# Designing a nanobody against archaeal translation initiation factor 1A

A histidine sits on a strand of translation initiation factor 1A from Thermoplasmata, amid a binding site that mixes charged and hydrophobic side chains. The binder is a nanobody, and each step mutates the parent sequence, meaning the best design so far. All structures and outcomes here are computed predictions, and none comes from an experiment.

Target sequence: MFAIADQLLGGSRIHVVCDDKKSRMARIPGKMKRKARVRAGDLLIIRPWDIQDEKADIVFRYSRTQASSLSRRKMLPEEINVF

Starting nanobody: EVQLVESGGGLVQPGGSLRLSCAASGFDFSKKWMYWVRQAPGKGLEWVATITQDGSDQYYVDSVKGRFTISRDNAKKSLYLQMNSLRAEDTAVYYCARERTLREIGESPVLSSEYRGQGTLVTVSS

This is the structural model for those sequences.
Amino acid sequence: MFAIADQLLGGSRIHVVCDDKKSRMARIPGKMKRKARVRAGDLLIIRPWDIQDEKADIVFRYSRTQASSLSRRKMLPEEINVF
Amino acid sequence: EVQLVESGGGLVQPGGSLRLSCAASGFDFSKKWMYWVRQAPGKGLEWVATITQDGSDQYYVDSVKGRFTISRDNAKKSLYLQMNSLRAEDTAVYYCARERTLREIGESPVLSSEYRGQGTLVTVSS
């Protein structure tokens, strides 16, 4: 699902607001850490945890250019389309 | 209209304690994550602590772990920061902030003044 980063919490944890309008604590997986520098306002793909739906893993981070491109191409859900 | 009013700041000696309060109105406080950020003189905003809507989880920046405790009282629509073992580097204006909607984040990715209170000054000095 899509999400936007609201705040970095440290320790590879990020407060995200998701396209279902829920807040979650998302984490950057160790293998992704070196390549993913998340900032406030970034467009993300997240996967909620099965048992603890308020937690999630970050699957992908879009660049600002990529997020704008998706917005222009109408590929973003309306709820998340703030780019 | 959303309002966040911080209080409890002051001058304290190193090793001292302060308790900050934030009174919230104009939104459903019990459904929002809340957080404290701070701004030291000449510096940008630094995240300090976050608490989930029901208080079940708390998160802290490493520099304050074990010294600061975030809490909330949803019945009183109030957020708190207990600061113990204060150090000179904790000197800052402390702001209370709420989680933003997707629209609000899109309008301003950084935390603008309209999504935080006016702040309360904490000075830690000998």

Numbering runs sequentially along each chain, without an antibody numbering scheme.

## The polar center of the site

What happens with E to S at position 99 and R to W at position 100? In CDR3, binder E99 rests against target H15 and hydrogen bonds to target S23, while binder R100 holds target D6 through a salt bridge and a backbone hydrogen bond.

Prediction: The pair is computed to be strongly unfavorable and is dropped. No reliable binding pose emerges. Lost polar pairing is a plausible cause, though the two effects cannot be separated.

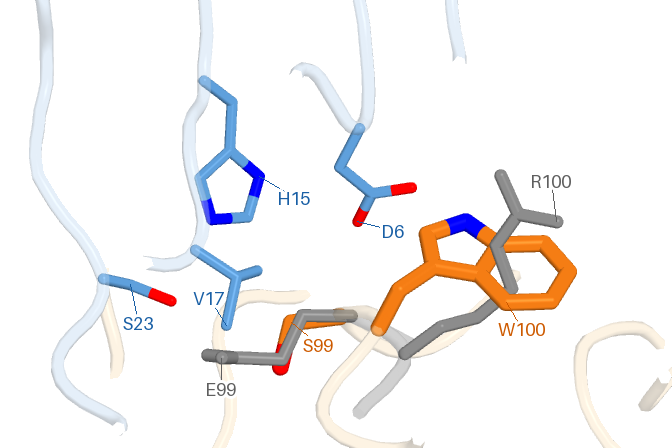
E to S at 99 and R to W at 100, overlaid on the parent pose near target D6, H15 and S23, with old side chains gray, new ones orange and target residues blue. Throughout, dashed lines are the polar contacts of just the one model drawn; only those that persist from model to model count as bonds in the text.

How do W to H at position 33 and P to F at position 109 fare? Binder W33, in CDR1, lies across target H15, S23, R24 and M25, and binder P109, in CDR3, meets target G41.

Prediction: The variant underperforms badly in silico, so the parent sequence stays. Its placement on the target is uncertain, and either mutation could be responsible.

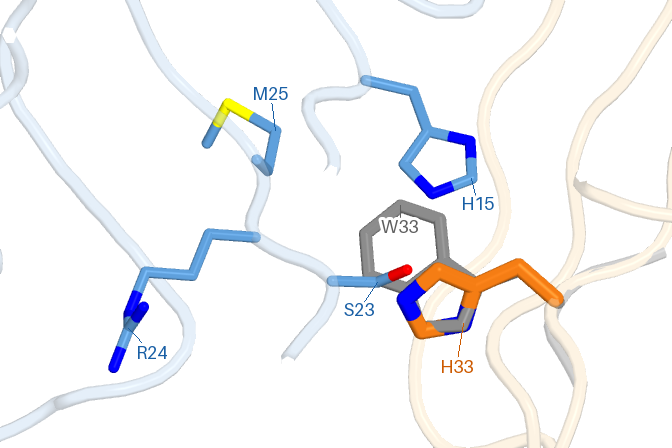
W to H at 33, overlaid on the parent pose beside target H15, S23, R24 and M25.

## The hydrophobic patch and the CDR2 edge

What follows from L to P at position 102 and E to N at position 107? Both are in CDR3, where L102 touches target I4, V17 and I80, and E107 has no lasting target contact.

Prediction: Predicted affinity is higher, and both mutations enter the parent sequence. P102 sits against target V17, E79 and I80, binder P109 gains target A40, and N107 stays off the target. Proline may steady the loop, but this step alone cannot assign credit.

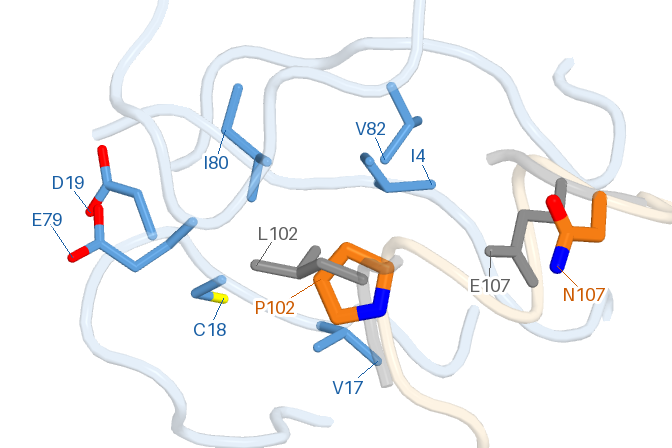
L to P at 102 and E to N at 107, with target I4, V17, E79 and I80.

What about Y to E at position 59 with R to L at position 103? In this parent, Y59 of CDR2 touches target M25, and R103 of CDR3 grazes target V82.

Prediction: Together they are predicted to weaken binding and are not kept. E59 retains the M25 contact and forms salt bridges with target R13 and K55, while L103 still only brushes V82. The new bridges may not repay the loss of the aromatic ring or the arginine.

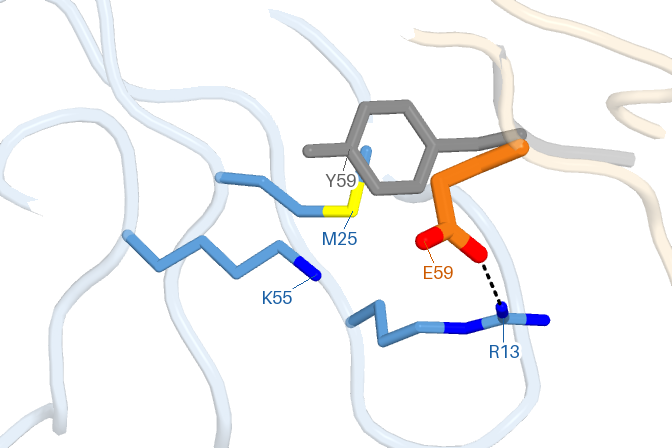
Y to E at 59, with target R13, M25 and K55.

What does P to F at position 102 do? The proline contacts target V17, E79 and I80.

Prediction: Predicted affinity is lower, so proline stays. F102 reaches target I4, V17, C18, D19 and I80, and binder Y35 and E99 gain hydrogen bonds to target D6 and H15, respectively. These gains do not explain the result; proline's backbone constraint may matter more.

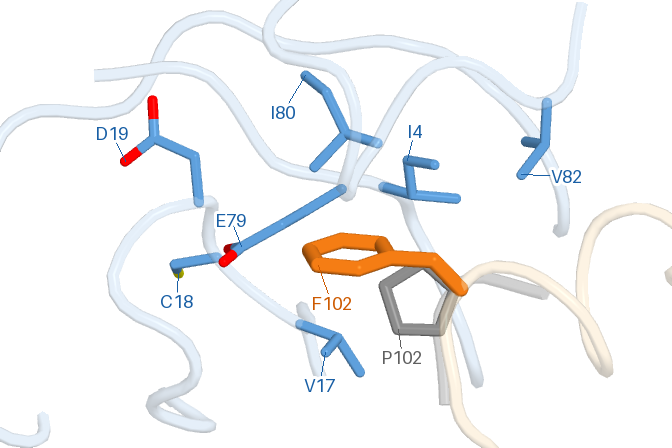
P to F at 102, with target I4, V17, C18, D19 and I80.

## The strands around target D6, Q7 and H15

How does R to K at position 100 compare? The arginine forms a salt bridge and backbone-mediated hydrogen bonds with target D6.

Prediction: Predicted affinity is essentially unchanged, and the parent sequence keeps arginine. K100 lies against D6 and keeps a backbone hydrogen bond, without the salt bridge. Binder E99 gains a hydrogen bond to target H15, while binder P109 leaves target A40. A long, positive side chain may be sufficient here.

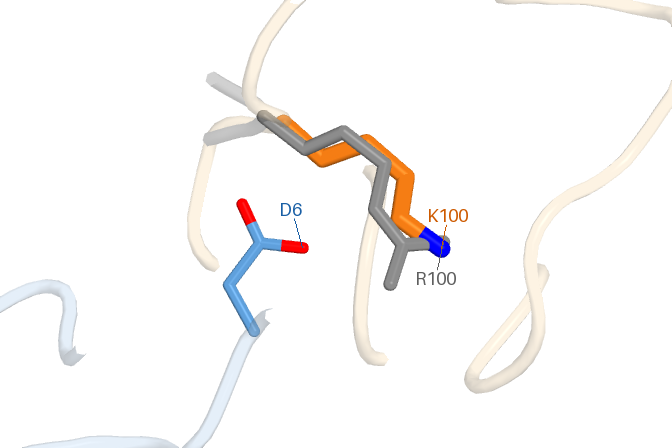
R to K at 100, with target D6.

What is the effect of Y to G at position 35? This CDR1 tyrosine leans on target Q7.

Prediction: The mutation is predicted to weaken binding greatly and is discarded. The complex has no dependable pose. Glycine probably leaves a gap at Q7 and may loosen the nanobody's own strand.

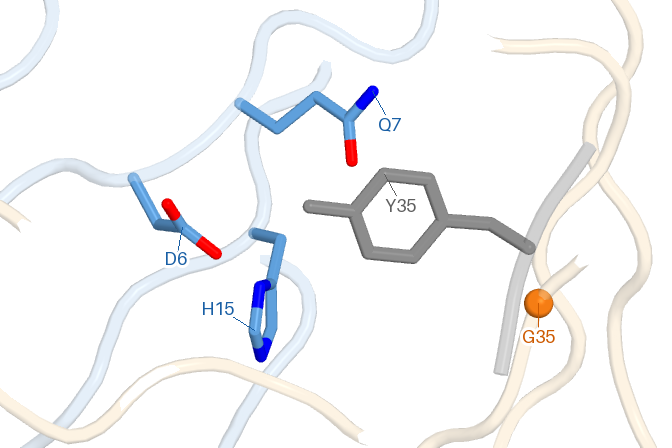
Y to G at 35, with target D6, Q7 and H15.

And R to Y at position 100? The parent's arginine pairs with target D6.

Prediction: Tyrosine is computed to be highly unfavorable, and arginine remains. No trustworthy pose is found, suggesting that a neutral ring cannot replace a flexible cation beside the aspartate.

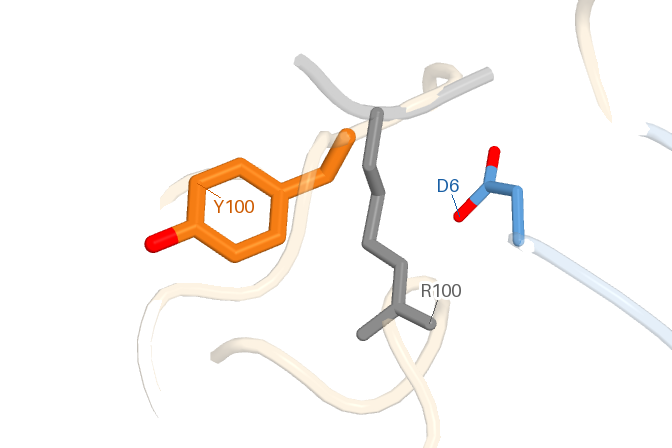
R to Y at 100, with target D6.

What comes of W to N at position 33? The tryptophan covers target H15, S23, R24 and M25.

Prediction: Predicted affinity is far lower, so W33 is retained. The variant cannot be placed with confidence. A small amide likely lacks the surface to span these residues.

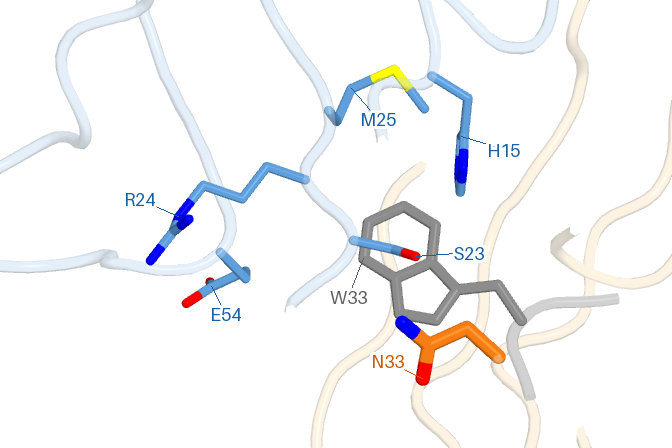
W to N at 33, with target H15, S23, R24 and M25.

How does R to G at position 100 fare? Again the residue replaced is the salt-bridge partner of target D6.

Prediction: Glycine underperforms by a wide margin in silico and is set aside. The pose is unresolved, plausibly because the charge is gone and the loop is more flexible.

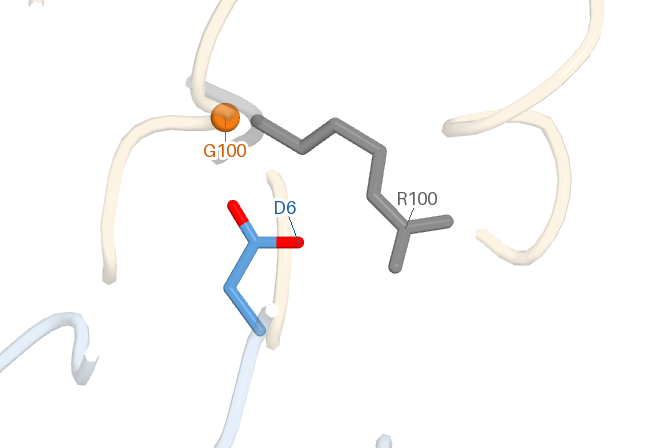
R to G at 100, overlaid on the parent pose beside target D6.

## The target's C-terminal loop

What happens with G to V at position 106? This CDR3 glycine makes only glancing contact with target V82.

Prediction: Valine is predicted to strengthen binding greatly and joins the parent sequence. It nestles against target I4, G41, V82 and F83. Binder P102 trades target E79 for I4 and V82, and binder R103 settles onto V82, although R100 loses a backbone hydrogen bond to target D6. Valine probably fills hydrophobic space that glycine leaves empty.

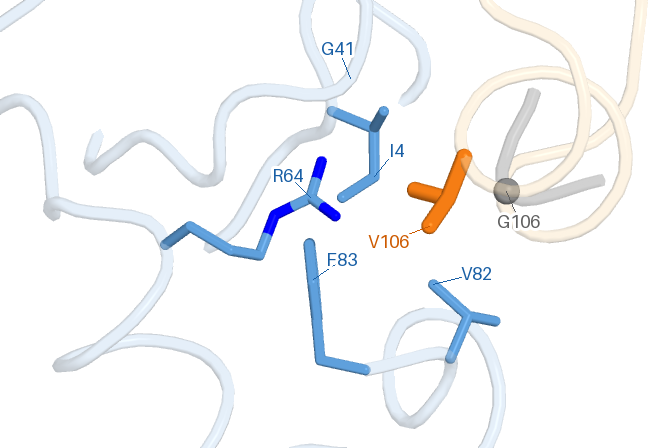
G to V at 106, with target I4, G41, V82 and F83.

What does R to I at position 103 do? The arginine now rests on target V82.

Prediction: The mutation is computed to be strongly unfavorable and is not carried forward. I103 still touches V82, and binder R100 regains backbone hydrogen bonding with target D6, but binder T50 and V106 lose target L9 and G41, respectively. These shifts do not readily explain so large an effect.

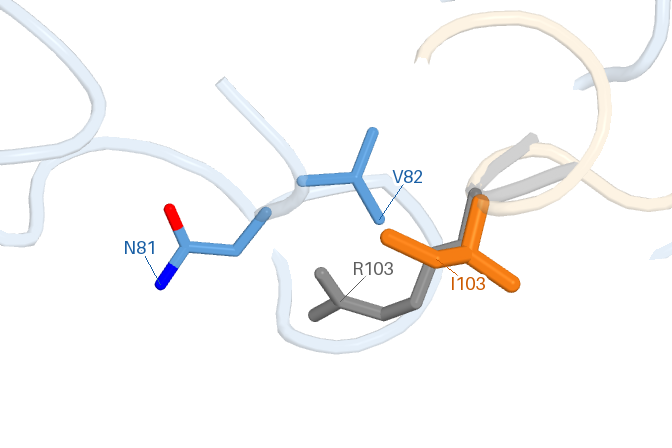
R to I at 103, with target N81 and V82.

## Across the strands, from target M25 to I4

What follows from W to Y at position 33 with I to F at position 105? W33 spans target H15, S23, R24 and M25, while I105 in CDR3 contacts target I4, D6, V17 and A40.

Prediction: Predicted affinity is much lower, and neither mutation is kept. No convincing pose results. Tyrosine may cover too little or phenylalanine may crowd its site.

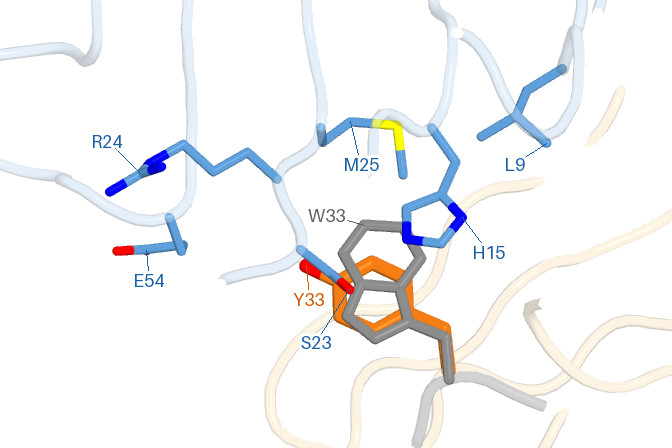
W to Y at 33, with target H15, S23, R24 and M25.

How about Y to N at position 59 with I to L at position 105? Y59 now touches target L9, R13 and M25, and I105 touches target I4, D6, V17 and A40.

Prediction: The pair underperforms in silico, leaving the parent sequence in place. N59 keeps L9 and hydrogen bonds to R13 but loses M25, and L105 keeps only I4 and D6. Binder P102 also loses target I4, and V106 loses target G41. Thinner packing is the likely cost, from either mutation or both.

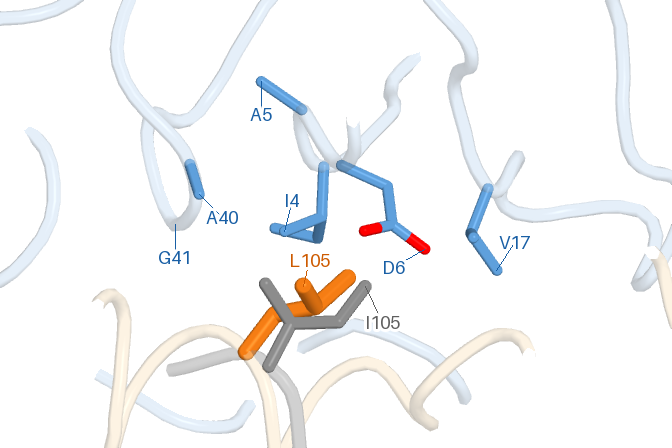
I to L at 105, with target I4, D6, V17 and A40.

What comes of Y to F at position 59 and P to Y at position 102? Y59 lies on target L9, R13 and M25, and P102 on target I4, V17, I80 and V82.

Prediction: The combination is predicted to weaken binding sharply and is dropped. F59 holds only M25. Y102 keeps the proline's partners, adds target C18 and E79, and hydrogen bonds to the backbone of target C18 and K21. Elsewhere, binder W47 trades target Q7 for R13, and T50 loses target L9, hinting that the whole nanobody shifts.

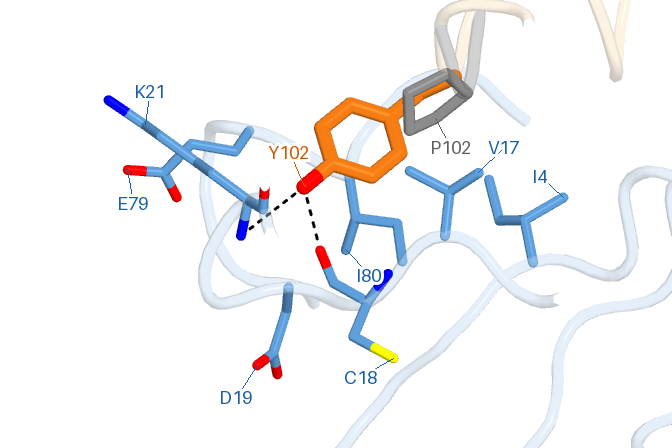
P to Y at 102, with target I4, V17, C18, K21, E79 and I80.

What about P to L at position 102 alone? This restores the starting residue where proline meets target I4, V17, I80 and V82.

Prediction: Leucine is computed to be unfavorable, so proline remains. L102 keeps all those partners except V82; binder V106 loses target G41, and Y35 gains target H15. As with phenylalanine, the result suggests that proline helps shape CDR3 for this patch.

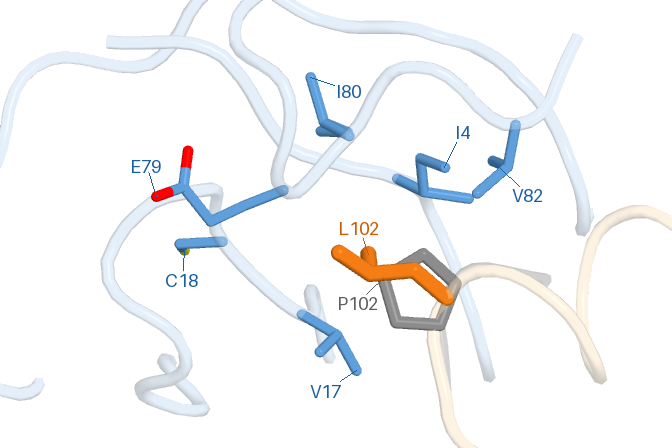
P to L at 102, with target I4, V17, I80 and V82.

## Beside target Q7 and H15

What is the effect of L to F at position 111? This CDR3 leucine has no persistent contact with the target.

Prediction: The variant outperforms its parent in silico and becomes the parent sequence. F111 reaches target Q7, although binder V106 loses target G41. The larger ring probably bridges a gap that leucine cannot.

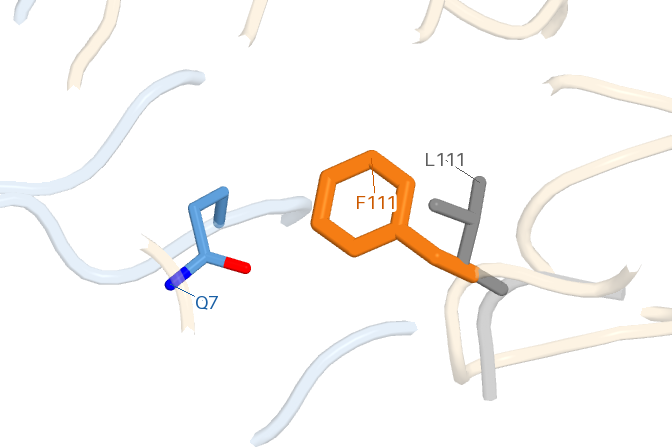
L to F at 111, with target Q7.

How does W to A at position 33 fare? The tryptophan still lies over target H15, S23, R24 and M25.

Prediction: Predicted affinity is far lower, and tryptophan stays. A33 only skims H15, and binder I105 loses target V17. Binder Y35 and Q53 gain hydrogen bonds to target D6 and S23, respectively, and E99 reaches V17, but these apparently cannot replace the broad indole ring.

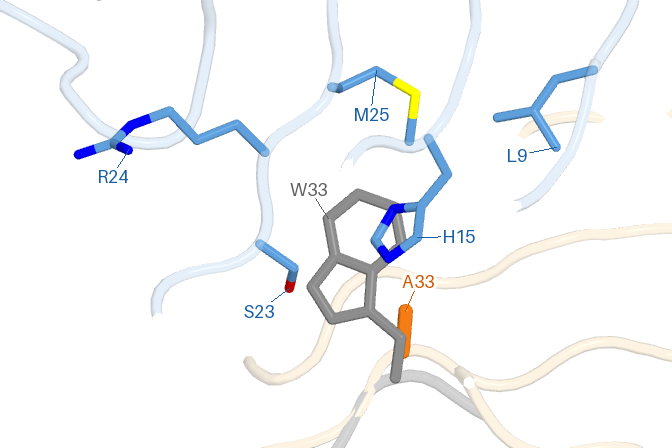
W to A at 33, with target H15, S23, R24 and M25.

## The whole interface

The best design carries L to P at position 102, G to V at position 106, E to N at position 107 and L to F at position 111. Its predicted affinity is far higher than that of the starting nanobody, and its interface is modelled with confidence.

Final sequence: EVQLVESGGGLVQPGGSLRLSCAASGFDFSKKWMYWVRQAPGKGLEWVATITQDGSDQYYVDSVKGRFTISRDNAKKSLYLQMNSLRAEDTAVYYCARERTPREIVNSPVFSSEYRGQGTLVTVSS

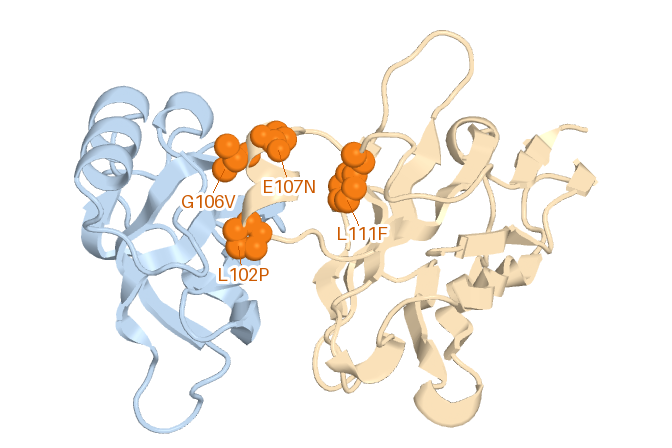
The final complex, with the target pale blue, the binder pale orange and side chains that differ from the start as orange spheres.

At the center of this site, the predictions favor a binder with tryptophan at 33 over target H15 and S23 to M25, tyrosine at 35 and phenylalanine at 111 against target Q7, and arginine or lysine at 100 beside target D6. On the hydrophobic patch formed by target I4, V17, I80, V82 and F83, they favor compact proline at 102 and valine at 106, with arginine preferred to isoleucine at 103. Binder Y59, E99 and I105 are reasonable to keep, though they are only ever changed alongside other residues, and N107 has no isolated benefit.

The predictions argue against shrinking the aromatics at 33 and 35, removing the positive charge at 100, or placing bulkier residues at 102. They also caution against trusting added contacts alone, since several variants gain salt bridges or hydrogen bonds while their predicted affinity falls.